# Reading a nanobody interface with a Pseudomonas DUF3077 protein

The target is a DUF3077 domain-containing protein from an unclassified Pseudomonas, and the sequence used may be just one domain of it. The site is mostly helical, with nonpolar side chains lying next to acidic ones. The binder is a 118-residue nanobody (VHH).

Target sequence: MEGDDNVGEAKAVTAGELVIILGQYHSAIARLGSGIISLSGALKHSEDVDVKQAADEAWVKLNEFIDCMEGVADGLNALTQKKEA

Starting binder: QVQLVEYGGGSVQAGGYLRLSCVASGSSISGYTMGWYRQAPGKERELVASIYMTGRTKYADSVKGRFTISRDNAKNTVYLQMNSLKPEDTAVYYCAARKVFELLVGYWGQGTQVTVSS

Every structure and outcome here is a model's prediction, not an experimental result. Numbering runs sequentially along each chain and follows no antibody scheme. Each variant mutates the working design, the best binder so far, and is compared with it.

## F101Q and L103Y

How are these CDR3 mutations predicted to affect complex formation? They are predicted to disfavour it.

The binder's Phe101 rests against target Ala30, Ser34, Ile37, Phe65, Ile66 and Met69, and its backbone hydrogen-bonds to target Glu70. Gln101 reaches only target Ala30 and Arg31. Binder Tyr103 gives up leucine's contact with target His26 and its backbone bond to Asn77, although it touches Leu76. The pose shifts, and binder Ser50 loses its bond to target Asp74. Polar glutamine probably suits this greasy patch poorly, but either mutation could contribute.

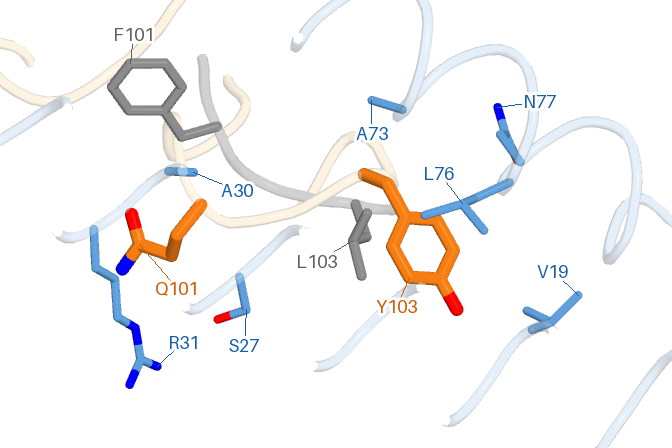
L103Y and F101Q near target Ala30, Arg31, Ala73 and Asn77, with old side chains gray, new ones orange and target residues blue. These views use one predicted model apiece and draw its polar contacts as dashes; the text goes by what most predictions agree on, which may be fewer bonds.

## R98K

If built, would the R98K variant be expected to beat the working design at binding? Probably not; it would fall far short.

In CDR3, binder Arg98 forms salt bridges with target Glu70 and Asp74 and lies against Ala73. With lysine, no reliable pose emerges. Since the charge is preserved, the likely difference is arginine's broad guanidinium group, which can span two carboxylates more readily than lysine's amine.

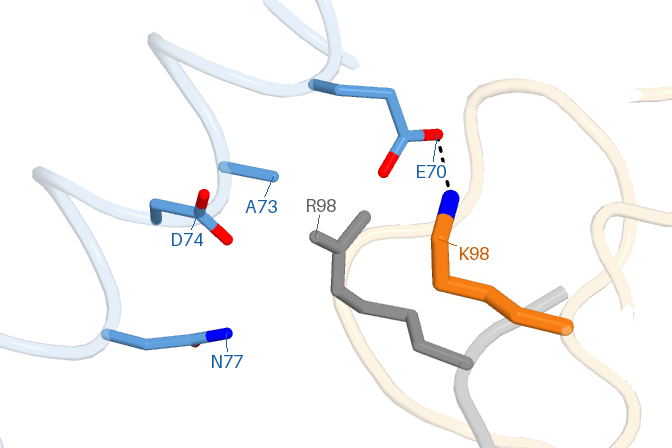
R98K beside target Glu70, Ala73, Asp74 and Asn77.

## T33F and K99D

Is this variant predicted to outperform the working design at binding? No, it underperforms badly.

Binder Thr33, in CDR1, hydrogen-bonds to target Glu70, which Lys99 in CDR3 only grazes. The variant cannot be placed with confidence. Phenylalanine removes a hydroxyl and aspartate brings negative charge toward an acidic surface, so either could be responsible.

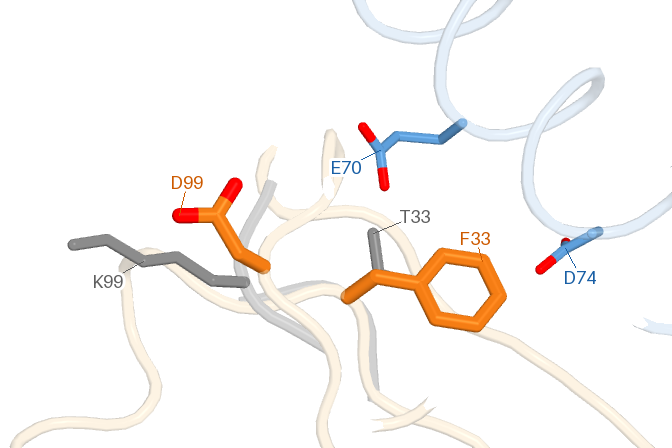
T33F and K99D, laid onto the earlier design's pose, near target Glu70 and Asp74.

## T54V and F101P

Do these mutations give better predicted affinity than the working design has? No, much poorer affinity.

Binder Thr54, in CDR2, touches target Ile66 and hydrogen-bonds to Asp67. Valine has a similar shape but no hydroxyl. Proline at binder position 101 removes both the aromatic ring and the backbone NH, a potential donor to target Glu70. No dependable pose remains to separate these effects.

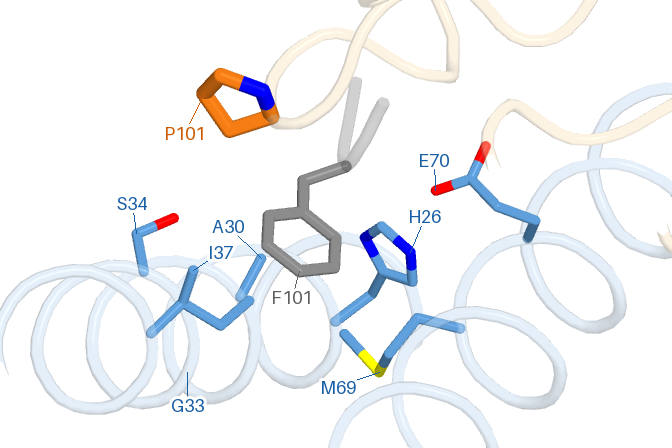
F101P, laid onto the earlier design's pose, near target Ala30, Ser34, Ile37, Met69 and Glu70.

## R98Q and F101T

What should this pair do to complex formation? The prediction strongly disfavours the complex.

Neutral glutamine cannot reproduce binder Arg98's salt bridges to target Glu70 and Asp74, and threonine is presumably too small to cover the patch under binder Phe101. The model finds no convincing arrangement, so each mutation's share is unknown.

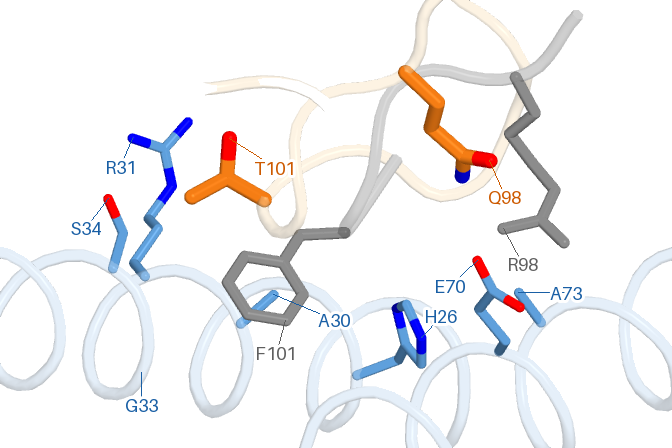
F101T and R98Q near target Ala30, Ser34, Glu70 and Ala73.

## S50P

Would an S50P variant be expected to bind better than the working design? Most likely, yes.

Binder Ser50, in CDR2, hydrogen-bonds to target Asp74, whereas Pro50 simply rests against it. Binder Glu44 also loses contact with target Ala85. These contacts do not explain the gain, though proline may help by stiffening the backbone. S50P joins the working design.

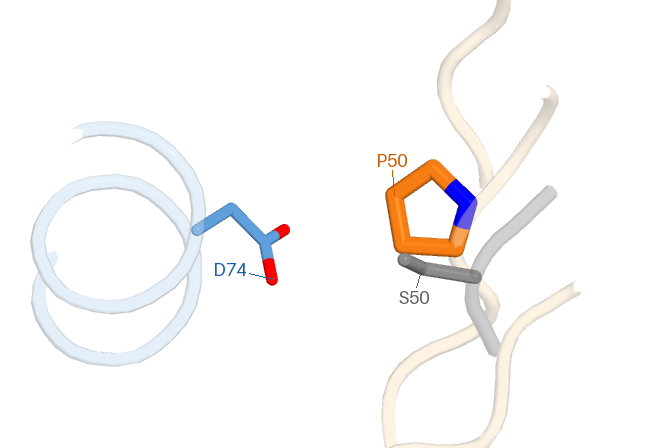
S50P beside target Asp74.

## T33R

Does the T33R variant outperform the working design in predicted binding? No, they perform alike.

Binder Arg33 trades threonine's hydrogen bond to target Glu70 for packing against it and a salt bridge with Asp74. In the binder's CDR2, Met53 and Thr54 gain backbone bonds to target Asp67, while Thr54 leaves target Ile66 and Arg56 stops packing against Asp67. The gains and losses seem to cancel, and Thr33 stays.

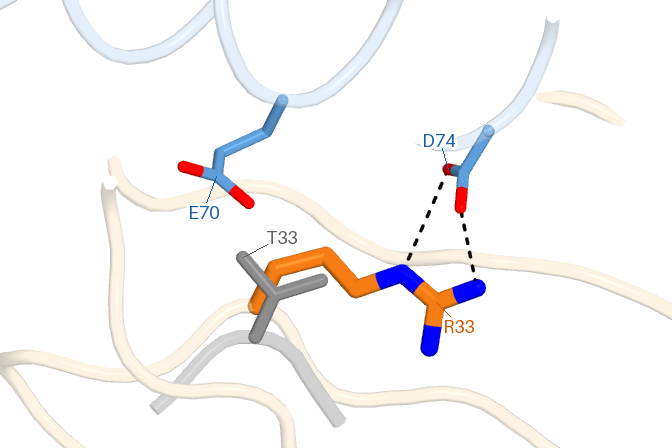
T33R beside target Glu70 and Asp74.

## Y52R and L103S

Is affinity predicted to improve with these mutations? No, it is predicted to be far poorer.

Binder Tyr52, in CDR2, lies across target Asp67 and Glu70 and hydrogen-bonds to Asp74. Binder Leu103 covers target Gly23, His26, Ala73 and Leu76. The variant has no trustworthy pose. Arginine matches the acids in charge but may not replace the ring's fit, and serine offers little packing surface; neither is tested alone.

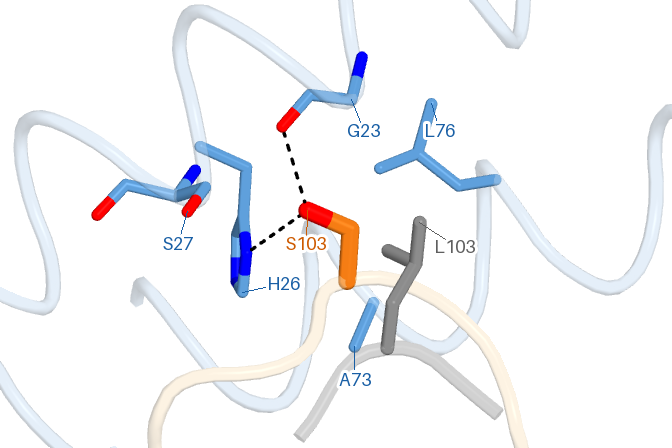
L103S near target Gly23, His26, Ala73 and Leu76.

## V100T and L103R

What is the predicted effect of this CDR3 pair on complex formation? Complex formation is favoured.

Like valine, binder Thr100 sits against target Glu70, and its hydroxyl may make it a better neighbour for a carboxylate. Binder Arg103 keeps the contact with target Leu76 and the backbone bond to Asn77, but leaves Gly23, His26 and Ala73. This comparison alone cannot assign the credit. Both mutations enter the working design, alongside S50P.

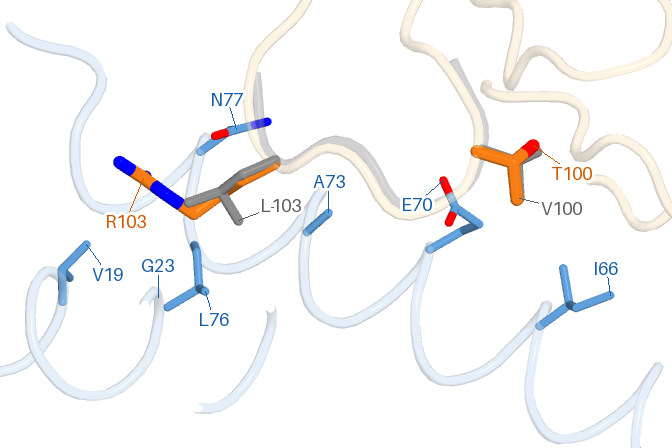
L103R and V100T near target Glu70, Ala73, Leu76 and Asn77.

## T100N and F101I

Assuming this variant were made, would it be expected to beat the working design at binding? Probably not; it would trail by a wide margin.

Binder Thr100 and Phe101 both meet target Glu70, and the ring extends into the nonpolar patch. With asparagine and isoleucine, the pose is unresolved. Isoleucine is hydrophobic but shorter and branched, so it may fit poorly, although asparagine could also be at fault.

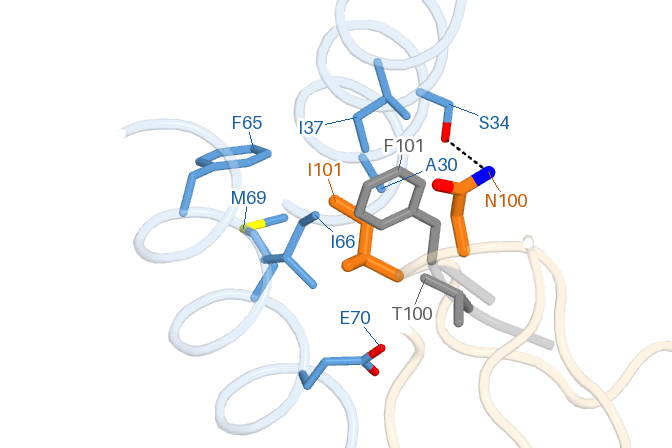
F101I and T100N near target Ile37, Phe65, Ile66, Met69 and Glu70.

## R103L

Is the R103L variant predicted to outperform the working design? No, their predicted binding is alike.

Binder Leu103 regains target Gly23, His26 and Ala73 in place of Leu76, and the backbone bond to target Asn77 persists. Because undoing L103R costs little, V100T probably supplied the earlier gain. The working design keeps Arg103.

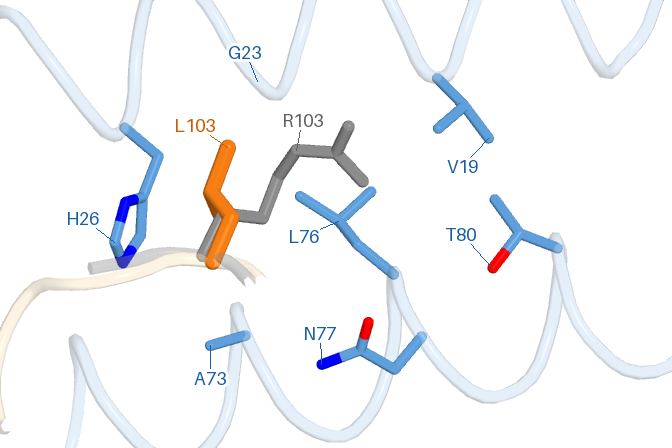
R103L near target Gly23, His26, Ala73, Leu76 and Asn77.

## R98F and V105D

Do these CDR3 mutations raise the predicted affinity? No, they lower it sharply.

Binder Arg98 now bonds to the backbone of target Glu70 as well as bridging the Glu70 and Asp74 carboxylates. Phenylalanine can do neither. Binder Val105 only brushes target Asn77, but aspartate adds negative charge near an acidic site. No credible pose results; losing arginine is the likelier cause, though it is not isolated here.

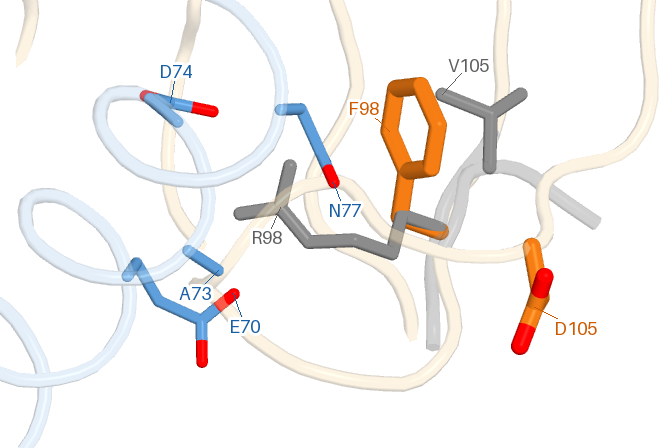
R98F and V105D, laid onto the earlier design's pose, near target Glu70, Ala73, Asp74 and Asn77.

## G31V

How should G31V affect complex formation? It is predicted to leave it essentially unaffected.

Neither glycine nor valine at this CDR1 position makes lasting contact with the target, so the added bulk apparently has nothing to grip or obstruct. The binder keeps Gly31.

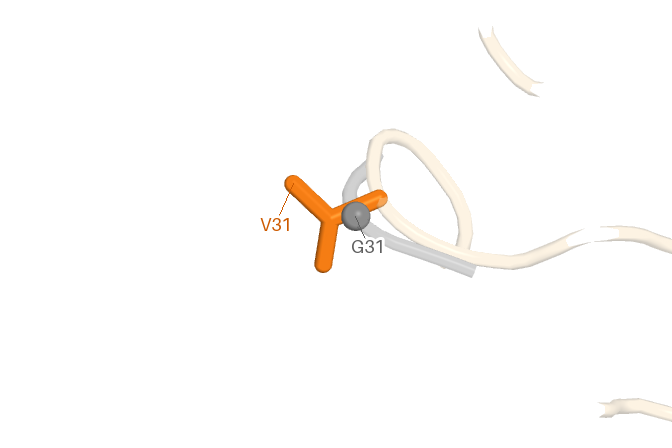
G31V, with no target residue close enough to be drawn.

## R56K and R103L

Would a variant with this pair be expected to bind better than the working design? Probably not; they would be even.

In CDR2, binder Lys56 leans on target Asp67 as arginine does. Binder Leu103 again exchanges target Leu76 for Gly23, His26 and Ala73 while holding the backbone bond to Asn77. Both positions seem to accept either residue, and neither mutation is kept.

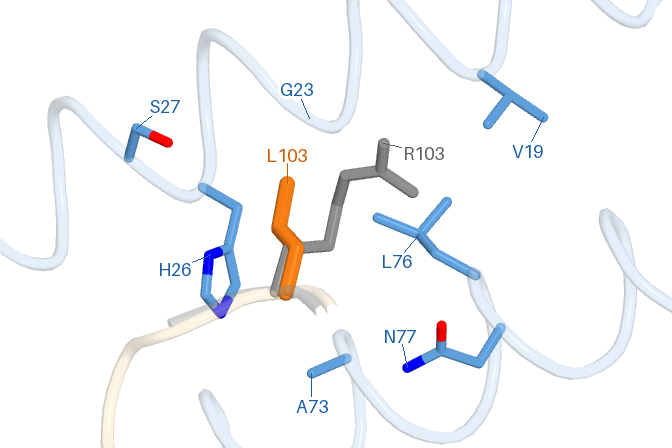
R103L near target Val19, Gly23, His26, Ala73 and Asn77.

## F101N and L104Y

Does this variant outperform the working design in predicted binding? No, it falls far behind.

Binder Asn101 touches target Ala30 and hydrogen-bonds to Ser34, but abandons Ile37, Phe65, Ile66, Met69 and the backbone bond to Glu70. Binder Arg98 loses target Ala73 and its bond to the Glu70 backbone, and binder Thr100 slips off Glu70. Binder Tyr104, like leucine, merely skims target Asn77. The contacts point to F101N, although the pairing prevents certainty.

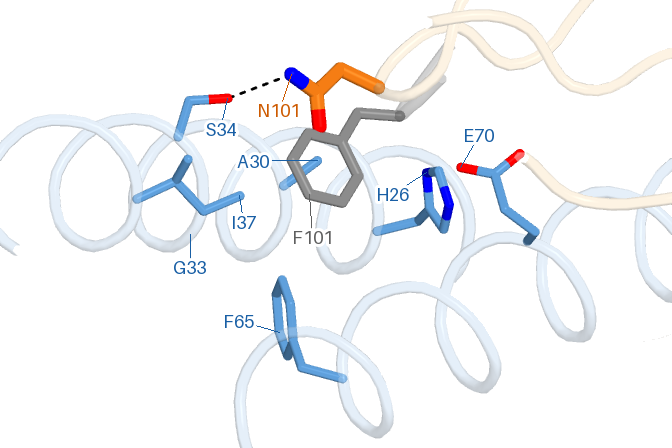
F101N near target Ala30, Ser34, Ile37, Phe65 and Glu70.

## F101M

Does F101M give the binder better predicted affinity? No, far poorer affinity.

Binder Met101 retains target Ala30, Phe65, Ile66, Met69 and the backbone bond to Glu70, but misses Ser34 and Ile37. Binder Arg98 also parts from target Ala73, and binder Thr100 from Glu70. This single mutation suggests that hydrophobicity is not enough: the broad, rigid ring probably both fills the patch and steadies the loop.

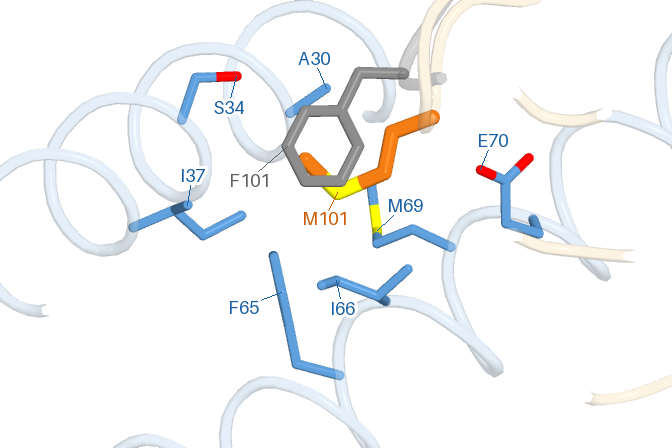
F101M near target Ser34, Ile37, Phe65, Ile66 and Met69.

## R56K

What is R56K alone predicted to do to complex formation? It makes no appreciable difference.

Binder Arg56 and Lys56 both rest against target Asp67. Unlike Arg98, this arginine forms no salt bridge in the working design, which may be why lysine can stand in for it. Arg56 stays.

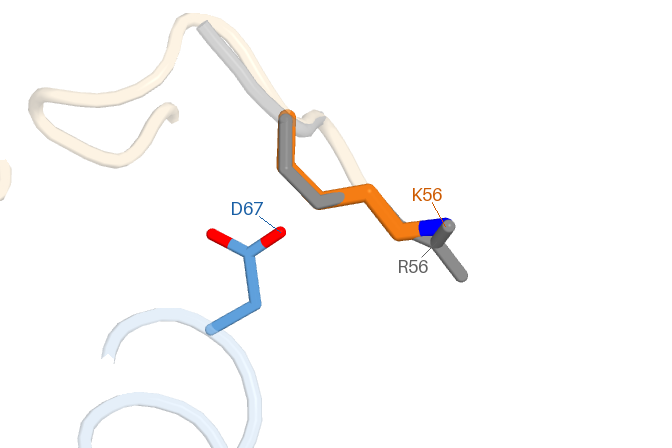
R56K beside target Asp67.

## What this target wants from a binder

The best design carries S50P, V100T and L103R. It is predicted to bind far better than the starting nanobody, and its modelled interface is moderately confident.

Final binder: QVQLVEYGGGSVQAGGYLRLSCVASGSSISGYTMGWYRQAPGKERELVAPIYMTGRTKYADSVKGRFTISRDNAKNTVYLQMNSLKPEDTAVYYCAARKTFERLVGYWGQGTQVTVSS

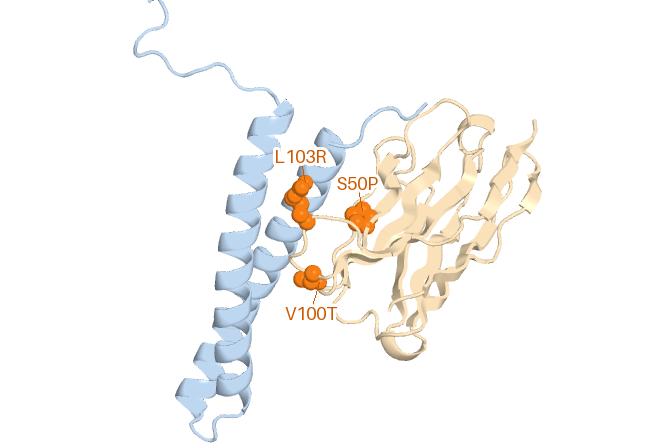
The whole final complex, with the target pale blue, the binder pale orange and side chains that differ from the start as orange spheres.

The predictions favour an interface built on the binder's CDR3. Phe101 covers the largely nonpolar patch of target Ala30, Ser34, Ile37, Phe65, Ile66 and Met69, while Arg98 bridges target Glu70 and Asp74. Even methionine and lysine, respectively, are poor substitutes.

Along the acidic helix, the predictions favour binder Pro50 and probably Thr100. The binder's hydroxyl-bearing Thr33, Tyr52 and Thr54 bond to target Glu70, Asp74 and Asp67 respectively, though the need for Tyr52 and Thr54 is never tested separately. There is latitude elsewhere in the binder: position 33 also accepts arginine, 31 takes glycine or valine, 56 takes arginine or lysine, and 103 takes leucine or arginine, both keeping the backbone bond to target Asn77.

The predictions argue against replacing binder Arg98 or Phe101 and, more tentatively, against adding acidic residues to CDR3. Nor do they automatically reward an extra salt bridge; on this target, the shape of a side chain appears to matter as much as its charge.